Q: How can a small protein grip a site that combines a strand's exposed backbone, greasy side chains and charged groups? The target is a nucleotide-binding universal stress protein of the UspA family from Lentzea, and the binder is a 68-residue minibinder.

Target sequence: MNSESHIVVGVDGSPAAKAALAWAVAEAKRTNASVLALSVCHLAPSADGGTDPFAEMHRRDLIAAVDALGTAADGVRIDQETPQGKAGPVLVERSADAAFLVVGGHGDHRSGVLVMSSVTTYCLRHARCSVVVIPAEGARHDGPLMLRPETPVR

Starting binder: SDWDRLVDDLIPALERVARASGGRAEYAIVHLRRRDGRPYLEAEVFDARDRRLVRLIVRVDGSVEAEN

The predicted pose of the binder on its target:
């Protein structure tokens, strides 16, 4: 009945999205929250209602991203969905009563310049809960939130 | 809206913090806050060890304040 402690995360296959998912799962583990991982399919429904190959690709990529968490996901309920629609509005709607909405920007590796995606900007403008933002710059080491070198030798 | 203005001021500040951190900034938590009915944004920027690097306060008057 009461599932008021849950975290919504947007997953679009980017390195920032992998970091966003890892953050959401680690936070949910600490707080005994659940995670709703959404990969939003921005395509119009097929006229014949048949299997949409882009939806299946989104679902497969989402499953792979969750599987890649390995033991970090132990003990965390992660619900996975591939709804159709525009990512920003869907993420905002689905996070209205969440503790956090977690979004990753699209990575831009140009000289470490941080670029906010239009989805992240939309979520910041319209969210009704706190928003966790993974900057695009975090792609320097592929999965920066997963394993950052802590060695101080400079 | 006030939130649109706040977000427009927040984004360049987050970009500046990320650059100044030399790659240490791993994520930010952005809180939607109100004080005396006035909206503002509080953004906390963290490193990979969940240590807060900076706290930003963005107000409707355009000010962006940074605290360590």
């Amino acid at each position: 009945m009461n599932s008021e402690s849950h975290i919504v995360v947007g997953v679009d296959g980017s390195p920032a999205a992998k970091a966003a998912l890892a953050w959401a799962v680690a936070e949910a583990k600490r707080t005994n929250a659940s995670v709703l991982a959404l990969s939003v399919c921005h395509l119009a429904p097929s006229a014949d209602g048949g299997t949409d190959p882009f939806a299946e690709m989104h679902r497969r990529d989402l499953i792979a991203a969750v599987d890649a968490l390995g033991t970090a996901a132990d003990g965390v309920r992660i619900d996975q969905e591939t709804p159709q629609g525009k990512a920003g509005p869907v993420l905002v709607e689905r996070s209205a009563d969440a503790a956090f909405l977690v979004v990753g920007g699209h990575g831009d590796h140009r000289s470490g310049v941080l670029v906010m995606s239009s989805v992240t900007t939309y979520c910041l403008r319209h969210a009704r809960c706190s928003v966790v933002v993974i900057p695009a710059e975090g792609a320097r080491h592929d999965g920066p939130l997963m394993l950052r070198p802590e060695t101080p030798v400079r | 809206s006030d939130w649109d203005r706040l977000v427009d001021d927040l984004i360049p500040a987050l970009e500046r913090v990320a650059r100044a951190s030399g790659g240490r900034a791993e994520y930010a938590i952005v809180h939607l806050r109100r004080r005396d009915g006035r909206p503002y944004l509080e953004a906390e920027v963290f490193d990979a060890r969940d240590r807060r690097l900076v706290r930003l306060i963005v107000r409707v008057d355009g000010s962006v304040e940074a605290e360590n």

A: It has to replace the water around polar groups while covering nonpolar ones. The starting binder pairs its first strand with the backbone of target Val131 and Val133, and lays its first helix against target Met116, Thr121, Leu124 and Arg125. However plausible, all structures and outcomes here are computed, not measured. Each design makes one swap in the template, meaning the best binder so far.

Q: What does V30L do in the binder's first strand?

A: It underperforms badly in silico. Val30 rests against target Leu124 and hydrogen-bonds through its backbone to target Val131, whereas the leucine design cannot be placed reliably. The space may suit a compact, beta-branched residue, so valine stays.

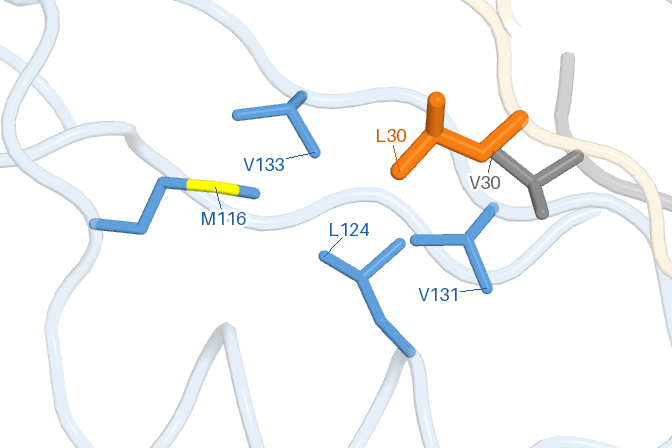
Close-up of V30L, with the old side chain gray, the new one orange, and target Met116, Leu124, Val131 and Val133 blue. Dashes in these pictures mark polar contacts in a single prediction; the text counts only contacts that most of the models share.

Q: And H31Y, one residue along?

A: That is predicted to be very harmful. His31 hydrogen-bonds to target Ser130, and with tyrosine no convincing complex forms. The longer side chain probably cannot put its polar group where histidine does.

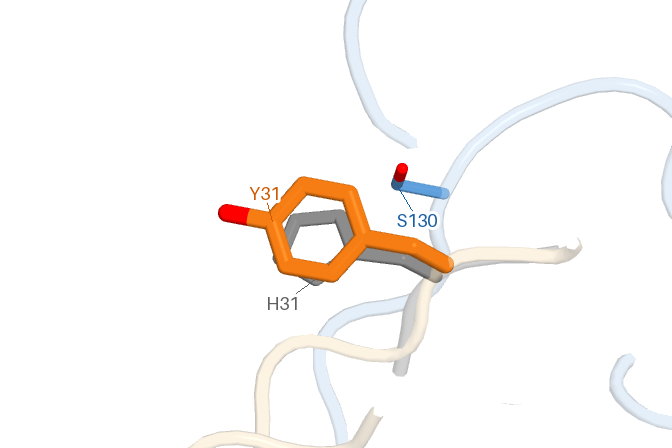
H31Y beside target Ser130, with the variant laid onto the template's pose.

Q: How does A18H fare in the first helix?

A: By the model, this design is less likely to bind. Ala18 only grazes target Leu114, and histidine leaves the binding arrangement uncertain. A larger, polar ring may fit poorly beside that nonpolar loop residue.

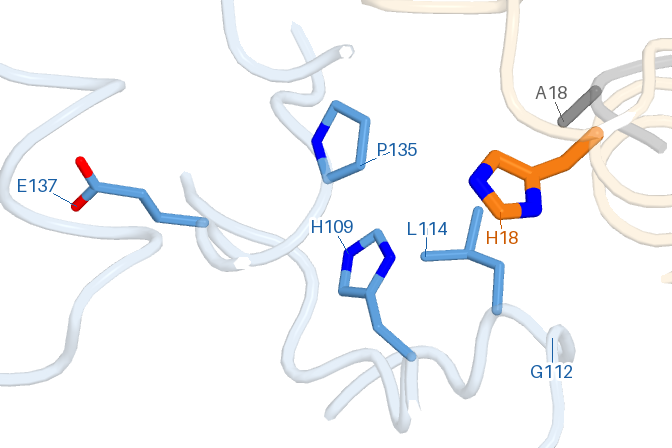
A18H with target His109, Gly112, Leu114, Pro135 and Glu137.

Q: What about D8W, earlier in that helix?

A: It is predicted to be strongly deleterious. Asp8 forms a salt bridge with target Arg125, and the tryptophan design has no dependable placement. Losing the negative charge is a likely cause, though the added bulk could also matter.

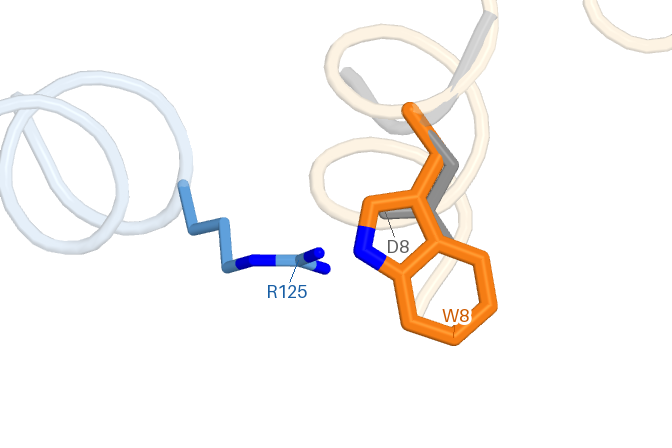
D8W beside target Arg125, with the variant laid onto the template's pose.

Q: What comes of E15M, also in the helix?

A: It underperforms by a wide margin in silico. Glu15 just brushes target Leu114 and Met116, yet with methionine the model cannot settle on a complex. Such faint contacts do not explain so large a loss.

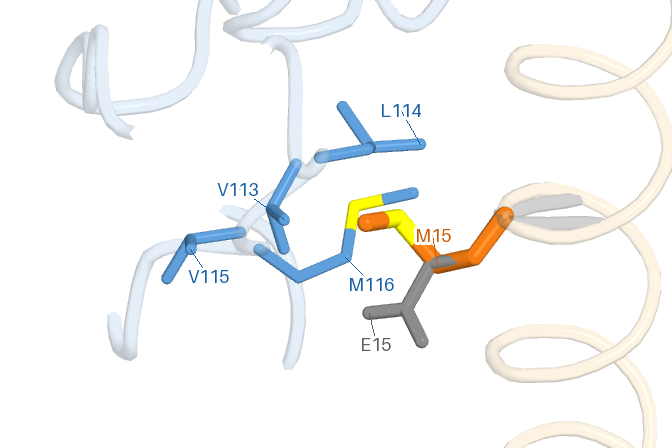
E15M overlaid on the template's pose, with target Val113, Leu114, Val115 and Met116.

Q: Back on the strand, what does A28W do?

A: It far outperforms the starting binder in silico and becomes the template. Ala28 offers only a backbone hydrogen bond to target Val133. Trp28 keeps that bond and presses its ring against target Leu114 and Val133. The binder shifts, and its Leu14 loses contact with target Met116, but covering nonpolar surface beside the paired strands appears to outweigh that.

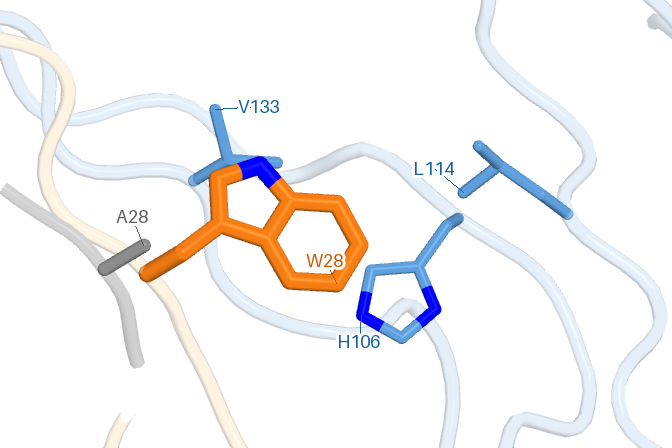
A28W with target His106, Leu114 and Val133.

Q: With Trp28 in place, how does E15F compare?

A: It is predicted to be neutral and is not kept. In this template Glu15 lies against target Leu114, while Phe15 reaches both Leu114 and Met116. The binder also moves, taking its Trp28 off Leu114, so the gain and loss may cancel.

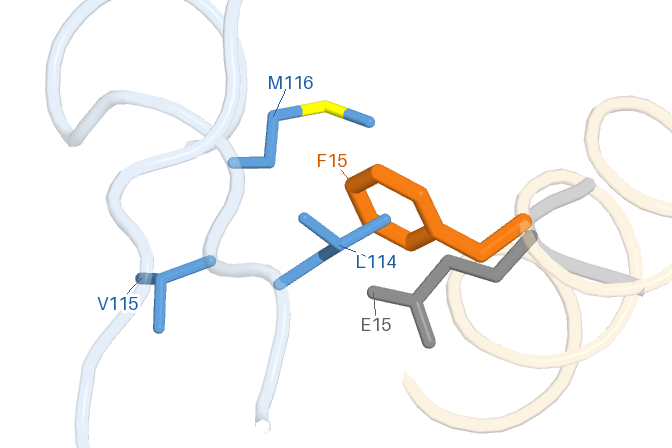
E15F with target Leu114, Val115 and Met116, the old binder laid onto the new pose.

Q: And E15H at the same position?

A: That swap is predicted to be harmful. Histidine gives up glutamate's contact with target Leu114 and finds no lasting partner. The binder repositions, and its Ile29 parts from target Trp23. Here the losses seem to go uncompensated.

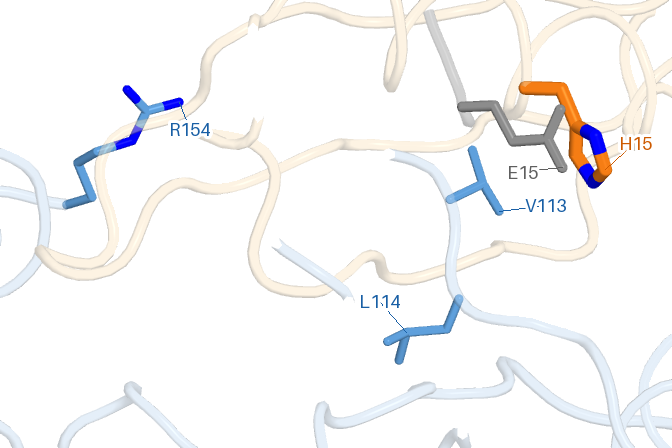
E15H with target Val113, Leu114 and Arg154.

Q: What if E15R reverses the charge?

A: The design underperforms in silico. Arg15 only skims target Leu114, and as the pose changes, binder Ile11 comes away from target Met116. Charge alone is an unlikely explanation for this position, since uncharged phenylalanine is tolerated while methionine, on the earlier template, is not. Glu15 stays.

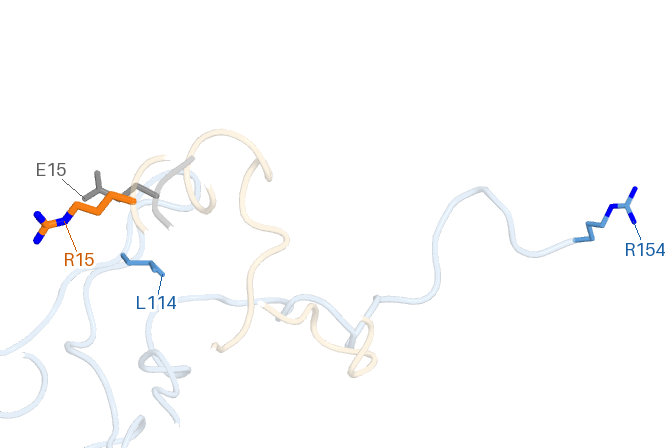
E15R with target Leu114 and Arg154.

Q: How does Y27Q do on the strand?

A: The model makes it far less likely to bind. Tyr27 nestles against target Trp23 and Ile134, and with glutamine no trustworthy arrangement emerges. A flexible, polar amide presumably cannot replace a broad ring on that hydrophobic patch.

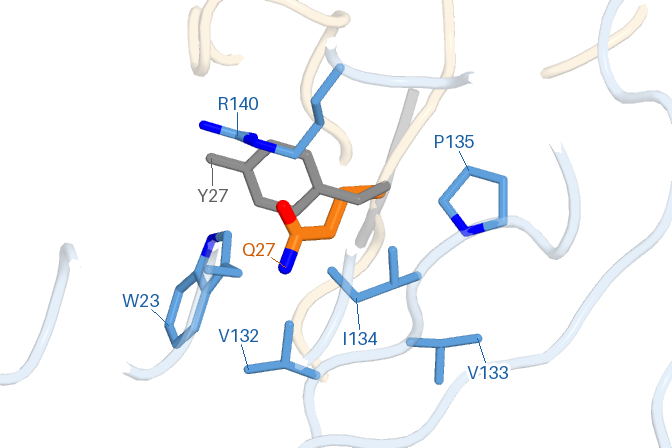
Y27Q overlaid on the template's pose, with target residues including Trp23 and Ile134.

Q: What happens with H31R?

A: It is predicted to be highly deleterious. In this template His31 both hydrogen-bonds to target Ser130 and sits snugly against it, while the arginine design has no clear docking position. Arginine and tyrosine can each form hydrogen bonds, so their results suggest that histidine's size and geometry matter.

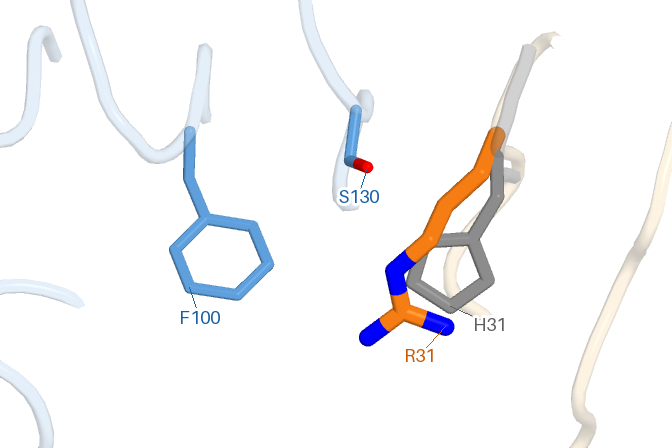
H31R beside target Ser130, with the variant laid onto the template's pose.

Q: What about W28Y, trading one aromatic residue for another?

A: This is predicted to be beneficial, and Tyr28 is carried forward. It preserves the backbone bond to target Val133 and the contacts with Leu114 and Val133, and in an adjusted pose it also meets target Pro135. The smaller ring may settle better among these residues while still covering surface that alanine cannot reach.

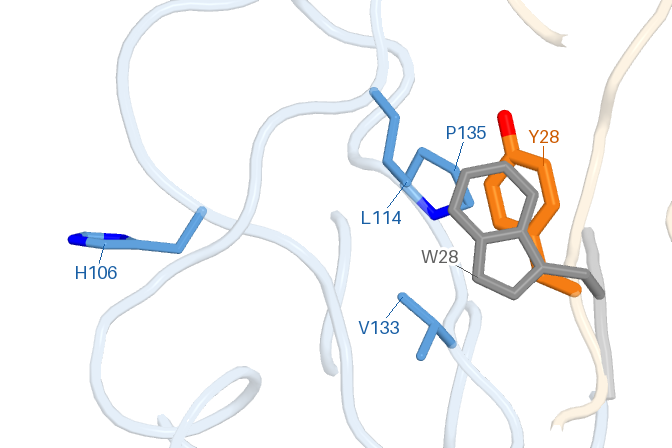
W28Y with target His106, Leu114, Val133 and Pro135.

Q: Further along the strand, what does L32P do?

A: It outperforms the template in silico, so Pro32 joins Tyr28. Leu32 leans on target Arg128, whereas proline lies against neighboring Cys129. Proline often disrupts strands because it lacks a backbone amide hydrogen, but this position is beyond the stretch paired with the target. Its rigid ring may steady the backbone or simply fit this target loop better.

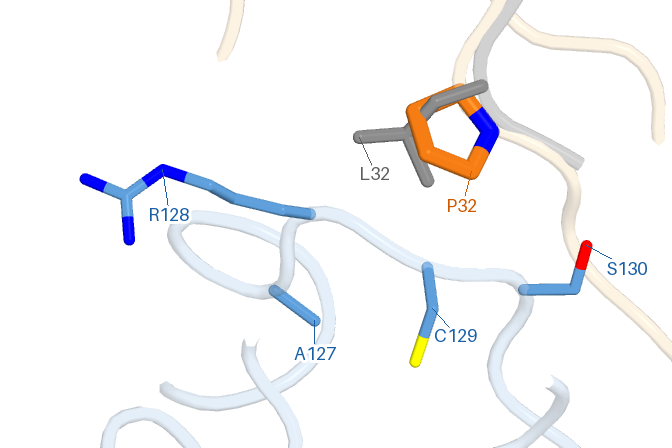
L32P with target Ala127, Arg128, Cys129 and Ser130.

Q: And A48G, in a binder loop?

A: It is predicted to be harmless, with no advantage, and the template stands. Ala48 has a glancing contact with target Arg140, and glycine has no consistent one. Elsewhere, binder Leu14 meets target Leu114 and binder Glu26 meets target Ala139, so added contacts need not improve a design.

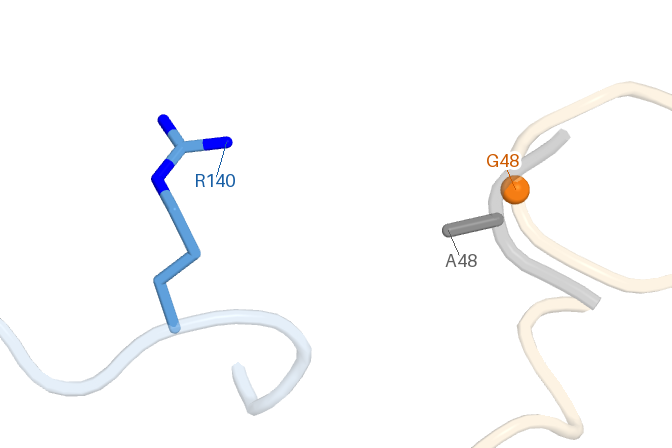
A48G beside target Arg140.

Q: How does V30F fare on this template?

A: Binding is less likely, by the model. Phe30 keeps valine's backbone bond to target Val131 and its contact with Leu124, and adds packing against Val131 and Val133. However, binder Tyr28 loses its packing against Val133, so the rings may compete for room. As with leucine, a side chain larger than valine seems unwelcome.

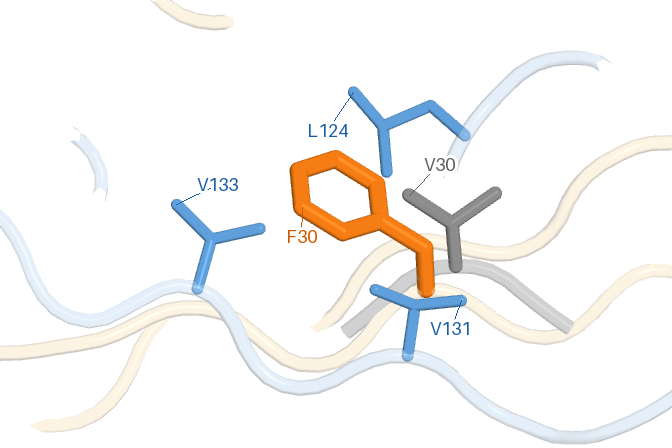
V30F with target Leu124, Val131 and Val133.

Q: What is the effect of R19Y in the first helix?

A: The prediction is neutral, and Arg19 is retained. Its backbone hydrogen-bonds to that of target Gly112, while Tyr19 makes only light contact there. That bond apparently contributes little.

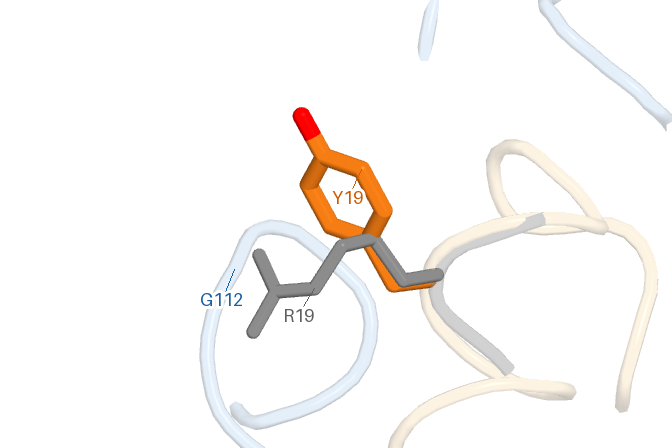
R19Y beside target Gly112, with the old binder laid onto the new pose.

Q: And I11A, in the same helix?

A: It performs about like the template in silico and is not adopted. Both isoleucine and alanine touch target Met116, which suggests that a small side chain suffices. Binder Glu26 also comes near the like-charged target Glu137, with no evident net cost.

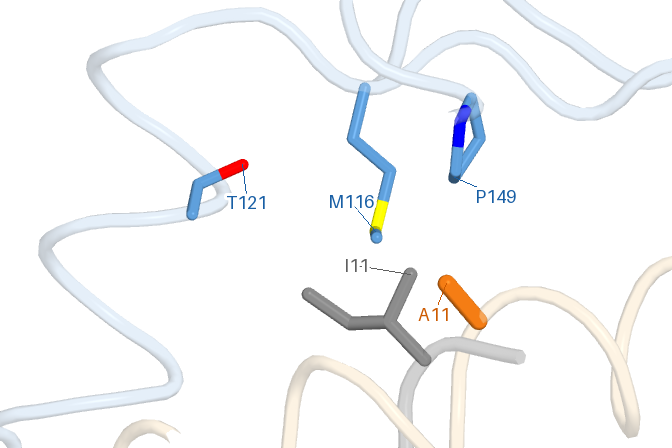
I11A with target Met116, Thr121 and Pro149.

Q: Which design is best overall?

A: The one carrying A28Y and L32P, which the model makes far more likely to bind than the starting binder.

Its sequence: SDWDRLVDDLIPALERVARASGGRAEYYIVHPRRRDGRPYLEAEVFDARDRRLVRLIVRVDGSVEAEN

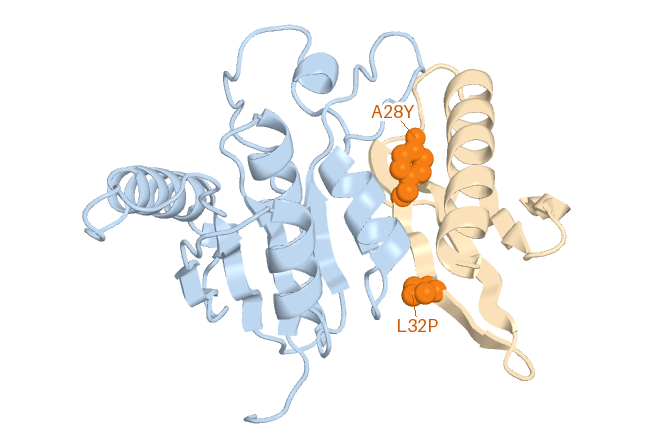
The final complex, with the target pale blue, the binder pale orange, and the changed side chains Tyr28 and Pro32 as orange spheres.

Q: So what does this target want from a binder?

A: The predictions favor a strand whose backbone pairs with target Val131 and Val133, with side chains matched to the surrounding surface. Binder position 27 favors a ring against target Trp23 and Ile134. Position 28 favors an aromatic residue, tyrosine over tryptophan, which in the final complex covers target Leu114, Met116, Val133 and Pro135. Compact Val30 suits target Leu124, His31 supplies a hydrogen bond to target Ser130, and Pro32 fits against target Cys129. On the helix, acidic Asp8 pairs with target Arg125, as does the untested Asp4.

The predictions argue against enlarging binder Val30 or Ala18, replacing His31 with longer side chains, or giving up the Tyr27 ring or the Asp8 salt bridge. Positions 11, 19 and 48 tolerate the swaps tried, while nothing tried at 15 beats glutamate. A new contact is best judged together with whatever it displaces elsewhere in the interface.